Researcher: How can a nanobody grip a surface where a helix carrying charged and polar side chains lies beside strands with hydrophobic ones? It has to cover the greasy parts without leaving buried polar groups unpaired. The target is a polymerase nucleotidyl transferase domain-containing protein from the Microgenomates group, possibly a single domain of it.

The target sequence is MTKATLEKEIQSITSQIVKKYKPTKVILFGSAARGEFDPEKSDLDFFVVKNDKRKKFKRMQTLYQLVQKNLPADFIVYTPKEVAERSKLGDPFILSILREGKILYGR

The starting nanobody is QVQLQESGGGLVQAGGSLRLSCAASGRTDNIAVMGWFRQAPGKEREFVAAISWVFGSTKYVDSVKGRFTISRDNSKNTVYLEMNSLKPEDTAVYYCGAALLYTFSGSNPDDYDYWGQGTQVTVSS

This is the structural model for those sequences.
Amino acid sequence: MTKATLEKEIQSITSQIVKKYKPTKVILFGSAARGEFDPEKSDLDFFVVKNDKRKKFKRMQTLYQLVQKNLPADFIVYTPKEVAERSKLGDPFILSILREGKILYGR
Amino acid sequence: QVQLQESGGGLVQAGGSLRLSCAASGRTDNIAVMGWFRQAPGKEREFVAAISWVFGSTKYVDSVKGRFTISRDNSKNTVYLEMNSLKPEDTAVYYCGAALLYTFSGSNPDDYDYWGQGTQVTVSS
């Protein structure tokens, strides 16, 4: 798989999330953001911020249903309030995404 | 909420060099792609070069490959266009653009959310 093919797939997934789900931010994290992605070993990882009042599992399920993809991808969706709360608590998972992730969309 | 300011344009002889700068200010942390476009009198705005914040990838229009280099300054939210071996055909107003949504090619001006006011480049024969 070429670097261009990977980047086009990331653009395609991001564009669909933005158009269909209308979040405020989309961040690529994990191995793909570090330049270490191997589709045989891991999924693309997307962190999505939207003020969606449903349970986190329902938000994730919605994105799985909405997004057409050619590579395996995982979605994590937090509200802005949840991001602020976990950041204040020093949650290392959330802090690593915010510090080391690649912003694909933000408004 | 993003402001772009180009600088570095001017008059130069054919074969000469110029370095354009585009300083971004405001809410710059969400910029995914920055690009350079140019517009000559009587022509449409055309793509020159783009650089991705996401992957560091660069793209160029064929007519400038090997002559122009796009780069960024990690500390200053500034993008540069180093223009070498300039030709009269490069004469145009050069515009800097910023896109909030990641785009692979960077070549479509409709993908850009913010534009600078432009800087004139004139290449005399």

Modeller: The structures and binding outcomes here are all computed, and no experiment backs them. Numbering runs sequentially along each chain, without an antibody scheme. At the start, the binder's CDR2 and CDR3 loops reach both the target's helix, around Glu7 and Gln11, and its strand around Leu104. CDR1 rests against the strand's end at Gly106.

Researcher: How does alanine 32 to valine, in CDR1, alter the interaction?

Modeller: The predicted interaction is enhanced. Ala32 only grazes the target's Ile103 and Leu104, whereas valine packs against both. Its extra methyl groups probably fill a small gap over this hydrophobic stretch of strand. This mutant becomes the best design so far, and Val32 is carried forward.

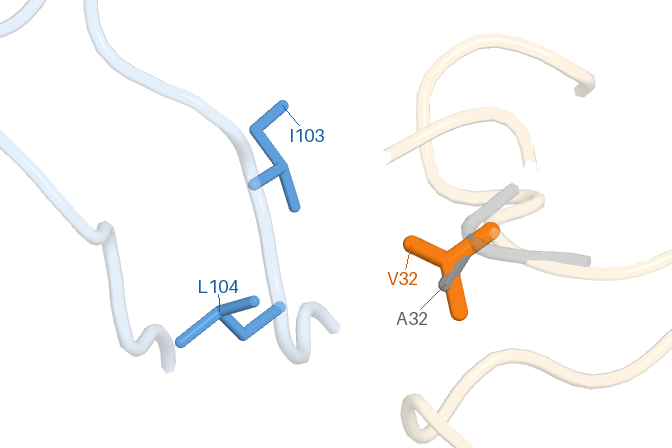
Alanine 32 to valine beside the target's Ile103 and Leu104, with the old side chain gray, the new one orange and target residues blue. Each close-up shows one of several predicted models, with close polar atoms joined by dashes; the text follows the consensus of the predictions, so the two can differ.

Researcher: Is tyrosine 102 to histidine, in CDR3, worth synthesizing for tighter binding?

Modeller: No, it is predicted to bind far worse. In the best design so far, Tyr102 hydrogen-bonds to the target's Glu7, packs against Gln11 and Leu104, and pairs backbone to backbone with Leu104. It thus links helix and strand. Histidine yields no reliable binding pose, perhaps because its smaller, more polar ring cannot bridge them.

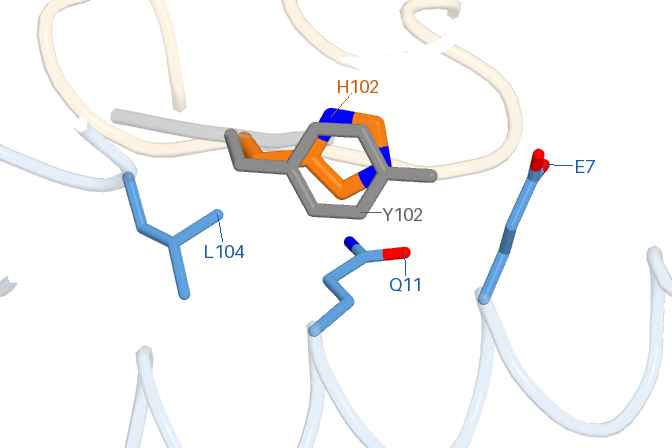
Tyrosine 102 to histidine, with the target's Glu7, Gln11 and Leu104.

Researcher: Briefly, what does valine 54 to leucine, in CDR2, do to binding?

Modeller: It greatly impairs predicted binding. Val54 rests on the target's Leu104, and leucine reaches Lys102 as well. Elsewhere, the binder's Tyr102 gains contact with Ile10 but loses its hydrogen bond to Glu7, and the binder's Phe55 leaves Leu28. The longer side chain may be nudging its neighbours out of place.

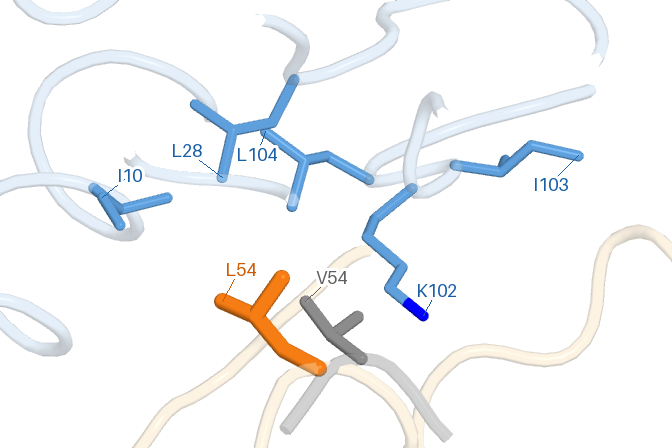
Valine 54 to leucine, with the target's Ile10, Leu28, Lys102, Ile103 and Leu104.

Researcher: What's the binding outcome of phenylalanine 104 to leucine, in CDR3?

Modeller: A large predicted reduction. The binder's Phe104 lies along the target's helix on Ala4, Glu7 and Lys8, with its backbone hydrogen-bonded to Gln11. Leucine keeps all this except Ala4, and Tyr102 loses its bond to Glu7. A broad, flat ring probably covers the alanine and the hydrocarbon stems of the charged residues better than leucine can.

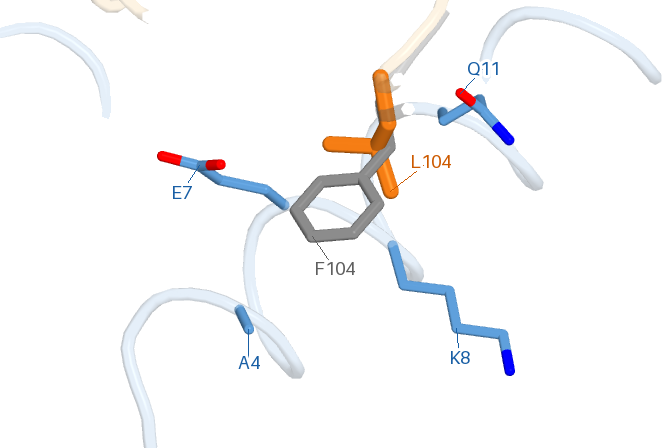
Phenylalanine 104 to leucine, with the target's Ala4, Glu7, Lys8 and Gln11.

Researcher: How does tyrosine 102 to phenylalanine change the interaction?

Modeller: The modelled interaction is sharply diminished. Phenylalanine keeps the packing on the target's Gln11 and Leu104 and the backbone bond to Leu104, and it also lies against Glu7 and Ile10. Lacking the hydroxyl, however, it cannot hydrogen-bond to Glu7. I infer that a purely nonpolar ring tip suits the neighbourhood of this carboxylate poorly.

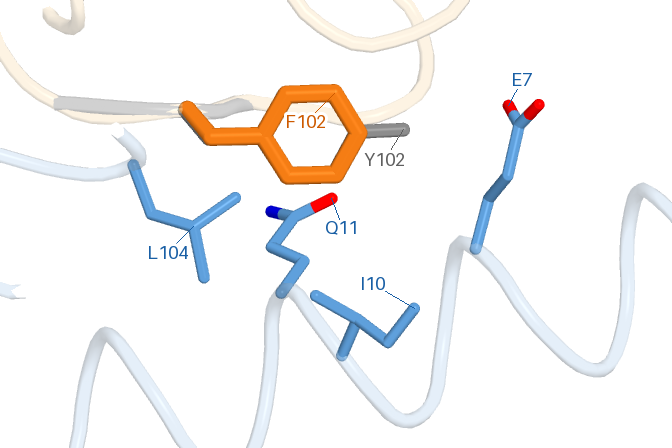
Tyrosine 102 to phenylalanine, with the target's Glu7, Ile10, Gln11 and Leu104.

Researcher: Would valine 54 to tyrosine be worth making?

Modeller: No, its predicted binding is much weaker. Valine sits against the target's Leu104, but with tyrosine there is no dependable model of the complex, so the new contacts are unknown. Taken with the leucine mutant, this suggests little room for a larger side chain.

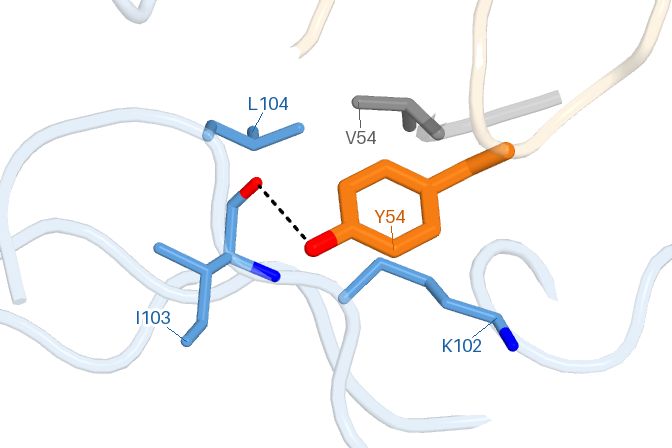
Valine 54 to tyrosine, with the target's Lys102, Ile103 and Leu104.

Researcher: In short, what about tyrosine 102 to arginine?

Modeller: It severely impairs predicted binding. Arginine could in principle form a salt bridge with the target's Glu7, but no convincing pose emerges. A flexible, charged chain is probably a poor substitute for the ring that lies against Gln11 and Leu104.

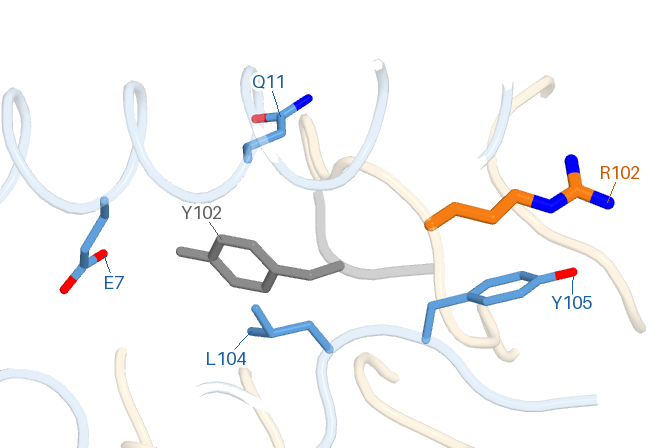
Tyrosine 102 to arginine, laid onto the earlier design's pose, with the target's Glu7, Gln11, Leu104 and Tyr105.

Researcher: What outcome does asparagine 30 to histidine give, in CDR1?

Modeller: A reduction in predicted binding. Asn30 packs against the target's Gly106. Histidine keeps that contact, extends to Arg107 and hydrogen-bonds to its backbone, while the binder's Tyr102 loses its bond to Glu7. Arg107 ends the chain shown and may be mobile, so holding it could be worth too little to offset a shift elsewhere.

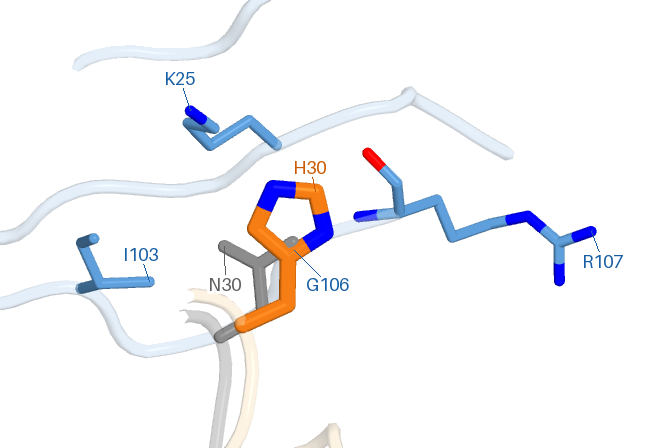
Asparagine 30 to histidine, with the target's Lys25, Ile103, Gly106 and Arg107.

Researcher: How is the interaction affected by valine 32 to isoleucine?

Modeller: It is greatly diminished in the prediction. Isoleucine packs on the target's Ile103 and Leu104, just as valine does. The binder's Phe55 picks up the target's Lys102, and the Tyr102 bond to Glu7 disappears. The space seems to fit valine closely, with alanine underfilling it and isoleucine enough to disturb the surrounding loops.

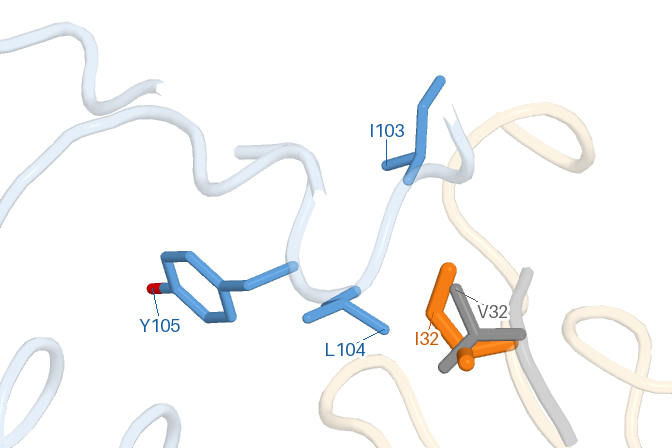
Valine 32 to isoleucine, with the target's Ile103, Leu104 and Tyr105.

Researcher: If I want tighter binding, should I make threonine 103 to tyrosine, in CDR3?

Modeller: No, it is expected to bind far worse. Threonine and tyrosine alike only brush the target's Gln11. The binder's Phe55 gains packing on the target's Lys102, and the binder's Phe104 on Gln11. These contacts don't explain the drop.

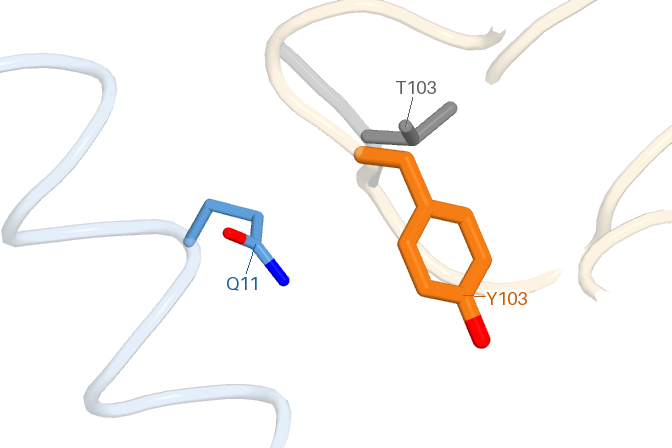
Threonine 103 to tyrosine, with the target's Gln11.

Researcher: Briefly, serine 105 to threonine, also in CDR3?

Modeller: It impairs predicted binding. Ser105 has no lasting contact with the target, and threonine merely skims Gln11. The branched side chain might alter the loop's preferred shape, but the contacts offer no clear cause.

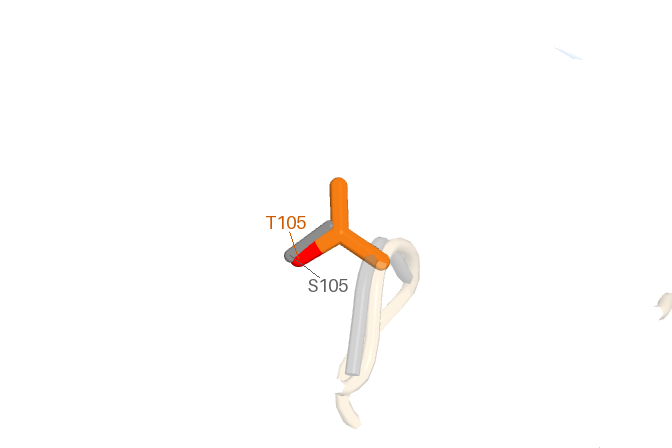
Serine 105 to threonine, with no target residue near enough to be drawn.

Researcher: What's the result of tyrosine 102 to lysine?

Modeller: A steep reduction in modelled binding. Tyrosine's contacts with the target's Glu7, Gln11 and Leu104 give way to a complex that cannot be placed reliably. As with arginine, a positive charge near Glu7 apparently does not compensate for the missing ring.

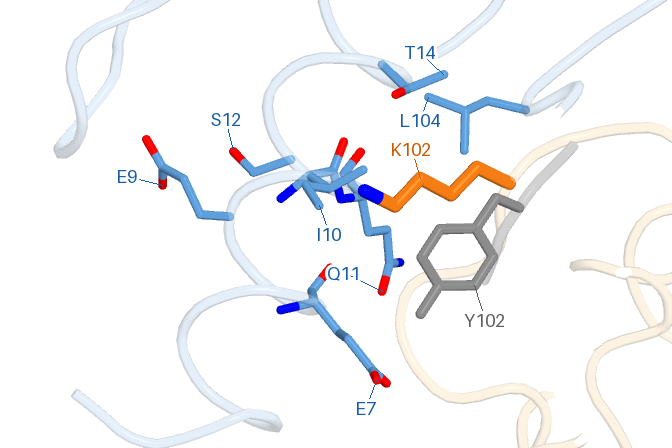
Tyrosine 102 to lysine, laid onto the earlier design's pose, with the target's Glu7, Glu9, Ile10, Gln11, Ser12, Thr14 and Leu104.

Researcher: How does tyrosine 102 to asparagine alter the interaction?

Modeller: The predicted interaction is much diminished, again without a trustworthy pose. Asparagine can donate a hydrogen bond, but it is probably too short to reach the target's Glu7 as tyrosine does, and it offers little surface to Leu104.

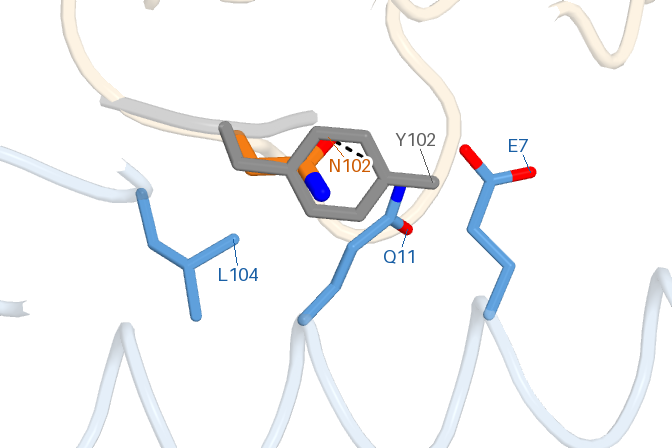
Tyrosine 102 to asparagine, with the target's Glu7, Gln11 and Leu104.

Researcher: Is threonine 103 to leucine worth synthesizing?

Modeller: Probably not, as predicted binding is about unchanged. Leucine, like threonine, makes only glancing contact with the target's Gln11, though the binder's Tyr102 gains packing on Ile10. This position seems to contribute little directly, accepting leucine even though it rejects tyrosine. Thr103 stays.

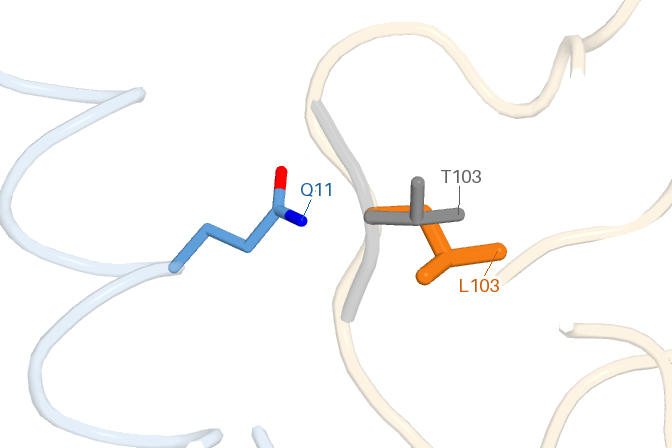
Threonine 103 to leucine, with the target's Gln11.

Researcher: In brief, valine 54 to alanine?

Modeller: Essentially no effect on predicted binding. Valine's packing on the target's Leu104 gives way to light touches on Lys102, Ile103 and Leu104. The binder's Phe55 now packs on Leu104, which may make up the difference. Shrinking this residue appears easier to accommodate than enlarging it, but the replacement is not kept.

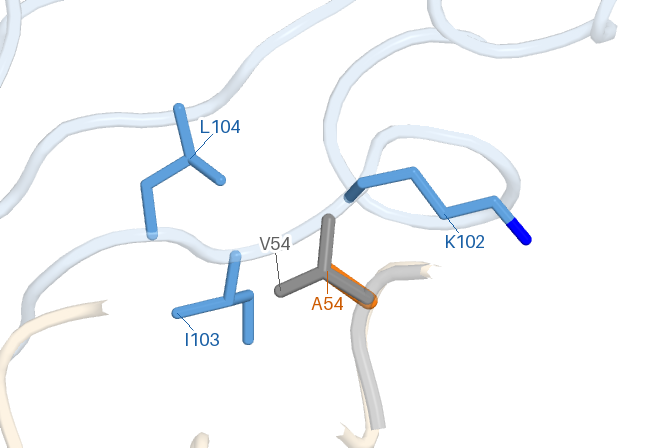
Valine 54 to alanine, with the target's Lys102, Ile103 and Leu104.

Researcher: What's the binding outcome of valine 54 to proline?

Modeller: A predicted improvement, and the replacement is kept. Proline packs on the target's Leu104 as valine does, so the contacts alone don't explain the gain. Its compact ring restricts the backbone and may hold CDR2 in a suitable shape. The binder's Tyr102 loses its hydrogen bond to Glu7 here too, so that loss cannot by itself account for the weaker mutants.

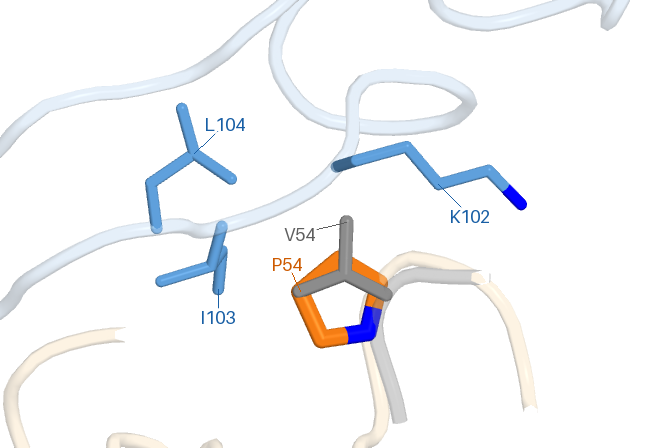
Valine 54 to proline, with the target's Lys102, Ile103 and Leu104.

Researcher: Which design is best overall?

Modeller: The one combining alanine 32 to valine with valine 54 to proline. Its interface is modelled with confidence, and it is predicted to bind far better than the starting nanobody.

Its sequence is QVQLQESGGGLVQAGGSLRLSCAASGRTDNIVVMGWFRQAPGKEREFVAAISWPFGSTKYVDSVKGRFTISRDNSKNTVYLEMNSLKPEDTAVYYCGAALLYTFSGSNPDDYDYWGQGTQVTVSS

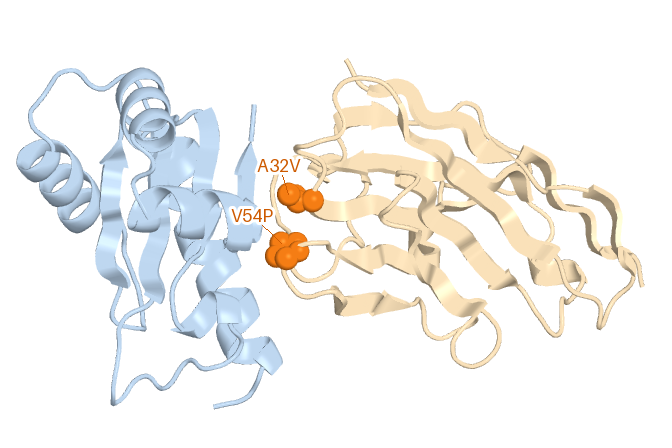
The whole final complex, with the target pale blue, the binder pale orange and the side chains that differ from the start as orange spheres.

Researcher: What does this target want from a binder?

Modeller: The predictions favor closely fitted hydrophobic residues on the strand and aromatic rings along the helix. For the strand, that means valine at binder position 32, against the target's Ile103 and Leu104, and a compact residue at 54, preferably proline.

In CDR3 they favor tyrosine at 102, lying between the target's Gln11 and Leu104 with its backbone paired to the strand. Every alternative tried there fares far worse, which suggests that both ring and hydroxyl matter even when the bond to Glu7 is absent. At binder position 104, phenylalanine covers the helix better than leucine.

Other contacts complete the final model, though no replacement tests them. The binder's Phe55 packs on Glu7, Ile10 and Leu28, and its Ser57 hydrogen-bonds to Glu7. Its Leu100 pairs backbone to backbone with Gly106, and its Leu101 rests on Tyr105.

The predictions argue against anything larger than valine at binder positions 32 and 54, and against trading Tyr102 for a charged or smaller residue. At the margins, they disfavor histidine at 30, tyrosine at 103 and threonine at 105. Several of these mutants add contacts and still bind worse in the models, so extra contact is no substitute for a good fit.